The target is an antitoxin Xre/MbcA/ParS-like toxin-binding domain-containing protein from Pseudomonadota.

Target sequence: MYSDKSAGQVDRSRIGKMLITLFDHWKLSTIEQLSLLGLSKDNRAALSKYRNGQPLANDRDKLERAGILLGIHKSLRLLFPYNRDMTYAWMSQPNKAFDGQSPVELIDRQGMIGMYMVRAYLDVQRGR

Starting minibinder sequence: MESFFEAFQKLVKIAKEFSKGKAKSEEEIKKKLKKEFPGKSPKTYKFLFKMFLKFLSYFRRRR

Co-folded model of the target and the binder:
Amino acid sequence: MYSDKSAGQVDRSRIGKMLITLFDHWKLSTIEQLSLLGLSKDNRAALSKYRNGQPLANDRDKLERAGILLGIHKSLRLLFPYNRDMTYAWMSQPNKAFDGQSPVELIDRQGMIGMYMVRAYLDVQRGR
Amino acid sequence: MESFFEAFQKLVKIAKEFSKGKAKSEEEIKKKLKKEFPGKSPKTYKFLFKMFLKFLSYFRRRR
Repeated sequence: MYSDKSAGQVDRSRIGKMLITLFDHWKLSTIEQLSLLGLSKDNRAALSKYRNGQPLANDRDKLERAGILLGIHKSLRLLFPYNRDMTYAWMSQPNKAFDGQSPVELIDRQGMIGMYMVRAYLDVQRGR
Repeated sequence: MESFFEAFQKLVKIAKEFSKGKAKSEEEIKKKLKKEFPGKSPKTYKFLFKMFLKFLSYFRRRR
């Protein structure tokens, strides 16, 4: 057994659980969760497997999405350190910077491009 | 003055067009960004260049 492979599976299991927990806090519908992961609307089984501890797929697209989503949460905690409600609500709030779309709506419509935009917006808001 | 959304959509459009053609040098990209987004700080151009490379890589993977 490869120790690096085993460590990678443990990390991807932790990432998967973190994403599922985050989606619950963001109060996303099943369809929205699938969209943010780049999964088919018919692939509810994949979400169930992640809830049961299946490692996030070792797939470039999934890993990039995970990194961006976890980074968004980190940025929101830093922007709203004493407002947990806003930290969790922000992803579904209509935003003038996104032409009136919420971050979730932008990502649903534009996929990875939407994810890059949301992440970049938060980087700018933090003075980066 | 462009909004955040308008600026990013413009950047995406330029990157999509660049992905269709021959690979461009870093200097060619920087020259284009200065032309399309004039009068920005060096920090802003560094950010625009970073984002441009992400978009370019994305479009290249989907060809």

All structures and effects on binding described here are computed predictions, plausible but not measured.

The first candidate combined F4Q in the binder's first helix with Y58W in its third, and was predicted to bind far worse than the start. F4 had packed against target F98, A120 and Y121, and Y58 against target M112 and I113. The candidate could not be placed reliably on the target. A polar glutamine probably suited that hydrophobic patch poorly, though the bulkier tryptophan may also have interfered.

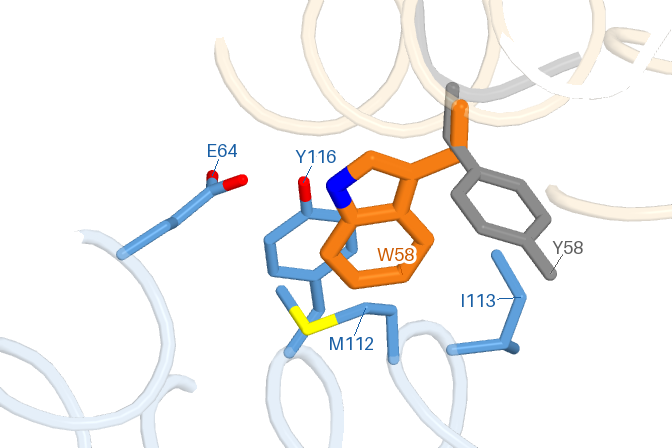
Y58W overlaid on the earlier pose, with the old side chain gray, the new one orange, and target E64, M112, I113 and Y116 blue. These views use one predicted model apiece and draw its polar contacts as dashes; the text follows the consensus of the predictions, so the two can differ.

Q9L with R61Y was expected to reduce affinity sharply. On the first helix, leucine kept Q9's packing on target M117 but could not replace its hydrogen bond to Q110. On the third, R61 had formed a salt bridge with target E64 despite lying against the like-charged R60, whereas tyrosine only grazed R60. Either lost polar interaction could have mattered.

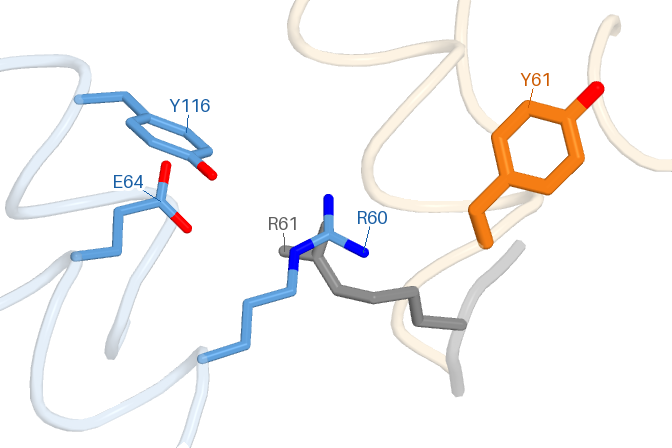
R61Y beside target R60, E64 and Y116.

K43H and K54W, both in the third helix, together scored far below the start. K43 had donated a hydrogen bond to the backbone of target G127, and K54 had lain against target Y116. No dependable binding pose emerged, so it was unclear whether the shorter histidine or the broader tryptophan was responsible.

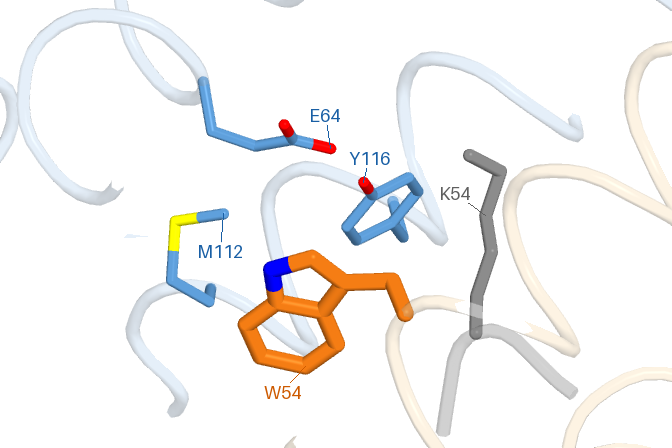
K54W overlaid on the earlier pose, near target E64, M112 and Y116.

The candidate carrying F5H and F47Y was predicted to bind worse. H5 kept the phenylalanine's contacts with target F98 and D99, reached M117 and hydrogen-bonded to D99. Y47 stayed on target A120 and V124, adding contact with D123 and a hydrogen bond to the A120 backbone. Binder M51, however, lost target Y116. The new bonds may not have repaid the cost of burying polar groups.

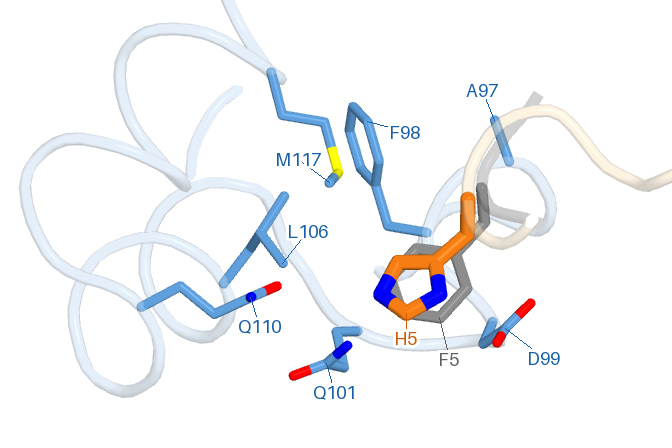
F5H among target A97, F98, D99, Q101, L106, Q110 and M117.

E6K with Q9M was expected to enhance affinity, and became the best design so far. E6 had made no lasting contact, while lysine formed a salt bridge with target D99. Methionine gave up the hydrogen bond to target Q110 but packed on both Q110 and M117. Binder S3, F4 and F5 gained contacts with target D99, A97 and L106, respectively, although M51 lost Y116. The first helix seemed better seated, but neither mutation could be credited alone.

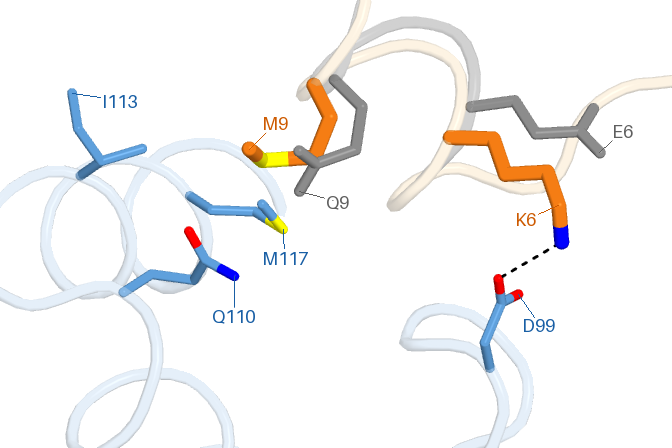
Q9M and E6K with target D99, Q110, I113 and M117.

Adding F5H, K6M and F55Q was expected to hurt badly. F5 had packed on target F98, D99, L106 and M117, K6 had paired with D99, and F55 had rested on Y116. The candidate had no trustworthy pose, plausibly because it made two hydrophobic contact residues polar while removing a complementary charge.

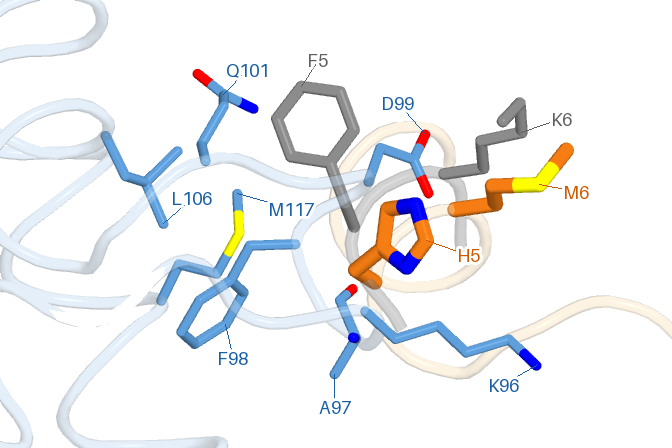
F5H and K6M overlaid on the earlier pose, near target K96, A97, F98, D99, Q101, L106 and M117.

F4K paired with F47Y scored far below the best design so far. F4 had nestled among target A97, F98, M117, A120 and Y121, but lysine only brushed A97 and V124. Y47 again kept its packing and bonded to the target's A120 backbone. The vacated hydrophobic patch seemed the likelier cause, in keeping with the F4Q candidate.

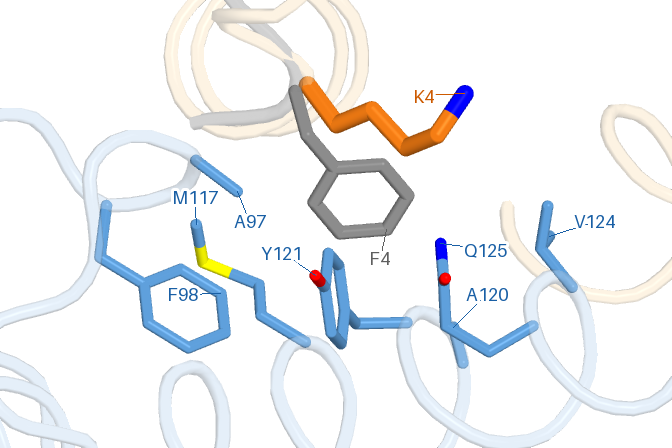
F4K with target A97, F98, M117, A120, Y121, V124 and Q125.

A candidate with S3E and K50R was predicted to bind worse. S3, just ahead of the first helix, had hydrogen-bonded to target D99. Glutamate made no stable contact, and binder K6 lost its salt bridge to D99 too. Neither lysine nor arginine at binder position 50 engaged the target, so repulsion between E3 and D99 was a reasonable suspect.

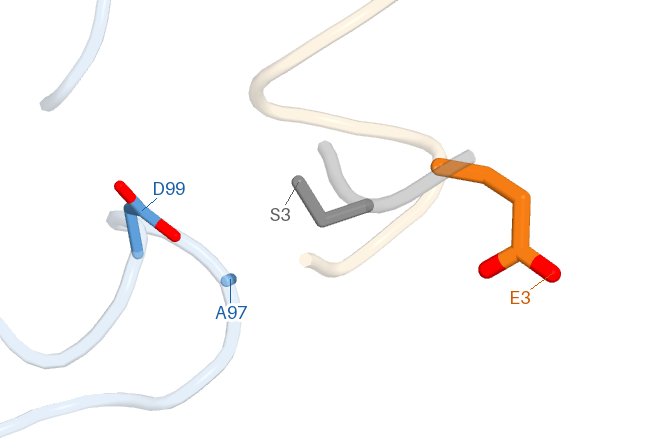
S3E near target A97 and D99.

V12K, E26K and R62Q together were predicted to bind better, and all were carried forward. Lysine at position 12 kept valine's packing on target I113 and added a hydrogen bond to Q110, using both its hydrocarbon stem and its amine. Binder positions 26 and 62 had no steady contacts before or after. Binder M51 regained target Y116 and F59 met I113, while F8 lost Y116, M9 lost M117 and K43 lost G127. V12K offered the most direct explanation, but was not tested alone.

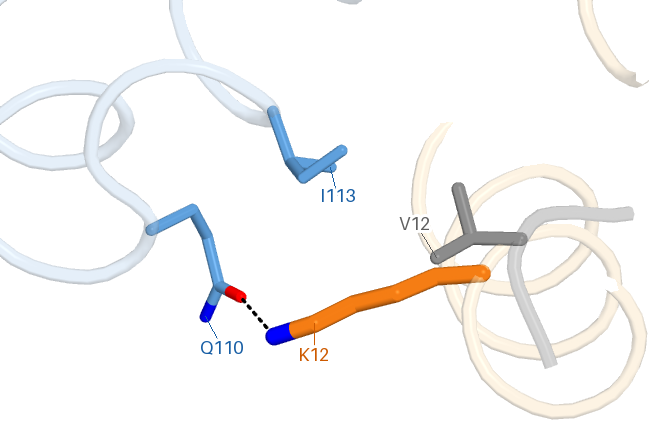
V12K beside target Q110 and I113.

The combination of F4L, F55I and Y58F was expected to reduce affinity. Of F4's partners, target A97, F98, A120 and Y121, leucine retained only Y121. I55 and F58 both stayed on target I113, and F58 on M112, but both lost Y116. Binder F47 and M51 also lost packing, although F8 regained Y116. Hydrophobic character alone seemed insufficient, and side-chain size and shape probably mattered too.

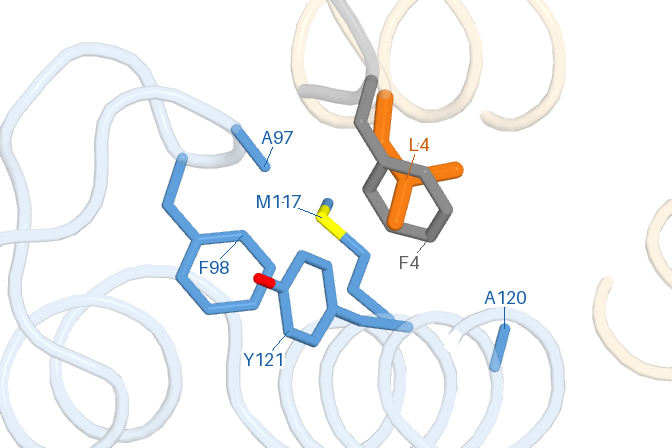
F4L with target A97, F98, M117, A120 and Y121.

K6L, F59M and R61K scored below the best design so far. K6, here only skimming target D99, gave way to a leucine with no lasting contact, and M59 packed on target I113 as F59 had. K61 remained near the positive target R60 but lost arginine's salt bridge with E64 and hydrogen bond to Y116, suggesting that charge alone could not replace the guanidinium group. Binder S3 and F5 also lost their respective contacts with target D99 and M117.

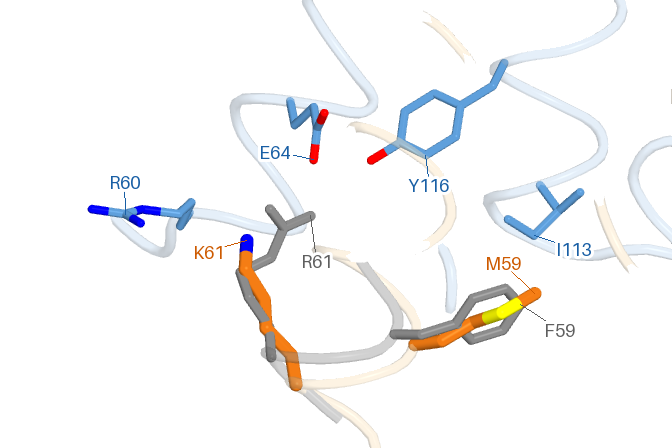
R61K and F59M with target R60, E64, I113 and Y116.

With K54Q and F55E, the binder was predicted to bind much worse. Both original residues had packed on target Y116, and F55 also on I113. The candidate found no convincing pose. A carboxylate would be costly to bury against this surface, and F55Q had appeared in a similar outcome, though K54Q may have contributed.

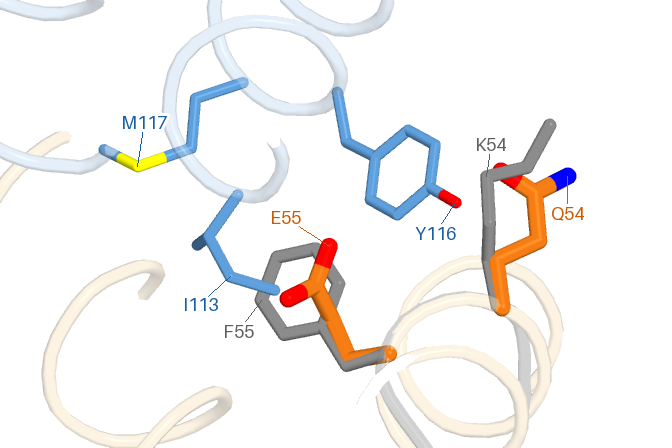
K54Q and F55E overlaid on the earlier pose, near target I113, Y116 and M117.

A7M with F8M was expected to help, and this became the best design so far. Position 7 had no steady target contact with either residue. M8 kept F8's packing on target M117 but not on A120. Binder M9 and F55 both gained M117, while F4 lost target A97. A flexible methionine may have let its neighbors close around M117, although an indirect effect of A7M remained possible.

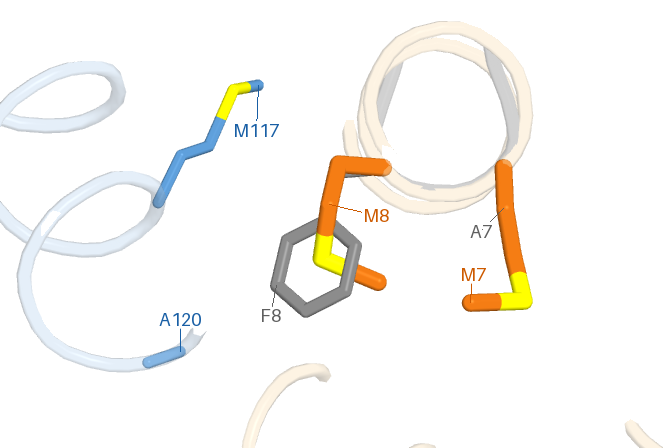
F8M and A7M near target M117 and A120.

K6E and E17K left predicted affinity about unchanged and were not kept. The salt bridge from position 6 to target D99 became a close approach of like charges, and binder F55 lost target M117. Position 17 stayed out of contact. The contacts did not explain this tolerance, which suggested that the salt bridge was dispensable here.

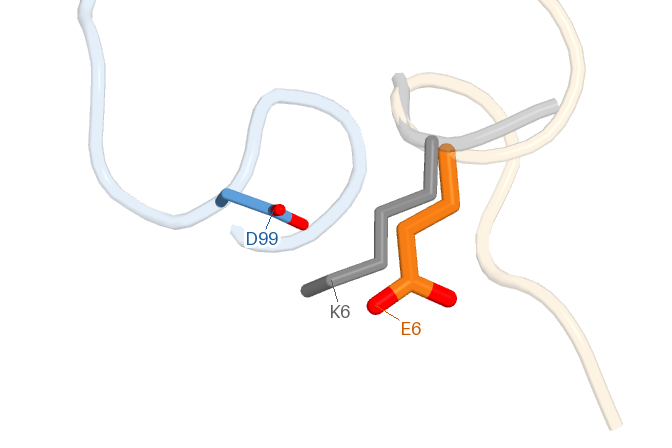
K6E beside target D99.

M9K with Y58M was expected to hurt considerably. M9 had packed on target Q110 and M117, whereas lysine made only glancing contact with D99 and M117. M58 preserved the tyrosine's contacts with target M112, I113 and Y116. Elsewhere, binder K6 lost its salt bridge, and both F55 and R61 lost target Y116. A charge beside M117 or the missing ring at position 58 could have unsettled the interface.

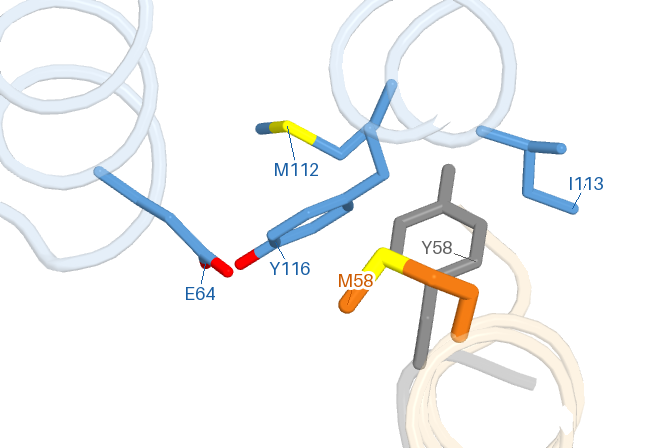
Y58M with target E64, M112, I113 and Y116.

K6E, M9Q and R63N scored about level with the best design so far and were not adopted. E6 lost the salt bridge to target D99, Q9 traded methionine's packing for a hydrogen bond to Q110, and the binder's terminal residue stayed out of contact. Binder S3 lost target D99, and F55 lost M117. Restoring the starting residues at positions 6 and 9 thus appeared to cost little in this background.

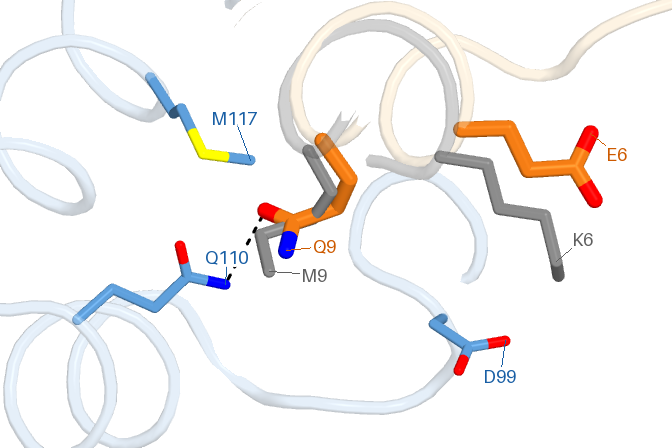
M9Q and K6E with target D99, Q110 and M117.

The best design overall carried E6K, A7M, F8M, Q9M, V12K, E26K and R62Q. It was predicted to bind far better than the start, with a confidently modelled interface.

Final sequence: MESFFKMMMKLKKIAKEFSKGKAKSKEEIKKKLKKEFPGKSPKTYKFLFKMFLKFLSYFRRQR

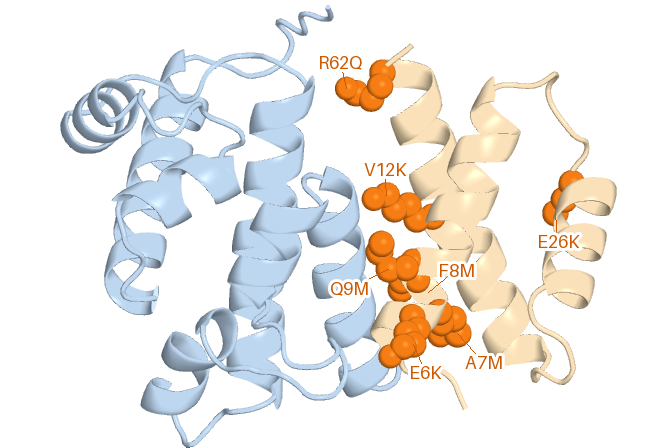
The final complex, with the target pale blue, the binder pale orange and side chains that differ from the start as orange spheres.

The predictions favor a binder that covers the target's hydrophobic helical face, from M112 to V124, and the adjoining F98. On the binder's first helix, they favor phenylalanines at positions 4 and 5 around target F98, with F4 extending to Y121, and a flexible methionine at 8 on target M117. Position 9 can hold methionine or glutamine beside target Q110, and a lysine at 12 can span target I113 and Q110. On the third helix, they favor F47 on target A120 and V124, with M51, the stem of K54, F55 and Y58 gathered around target Y116.

At the edges, the predictions favor serine at binder position 3 for target D99 and arginine at 61 for target E64 and Y116, while the charge at position 6 seems to matter little. They disfavor polar or smaller residues at 4 and 55, histidine at 5, tyrosine at 47, glutamate at 3, leucine or lysine at 9, and replacing K54, Y58 or R61. Because mutations always came in groups, each of these preferences is an inference.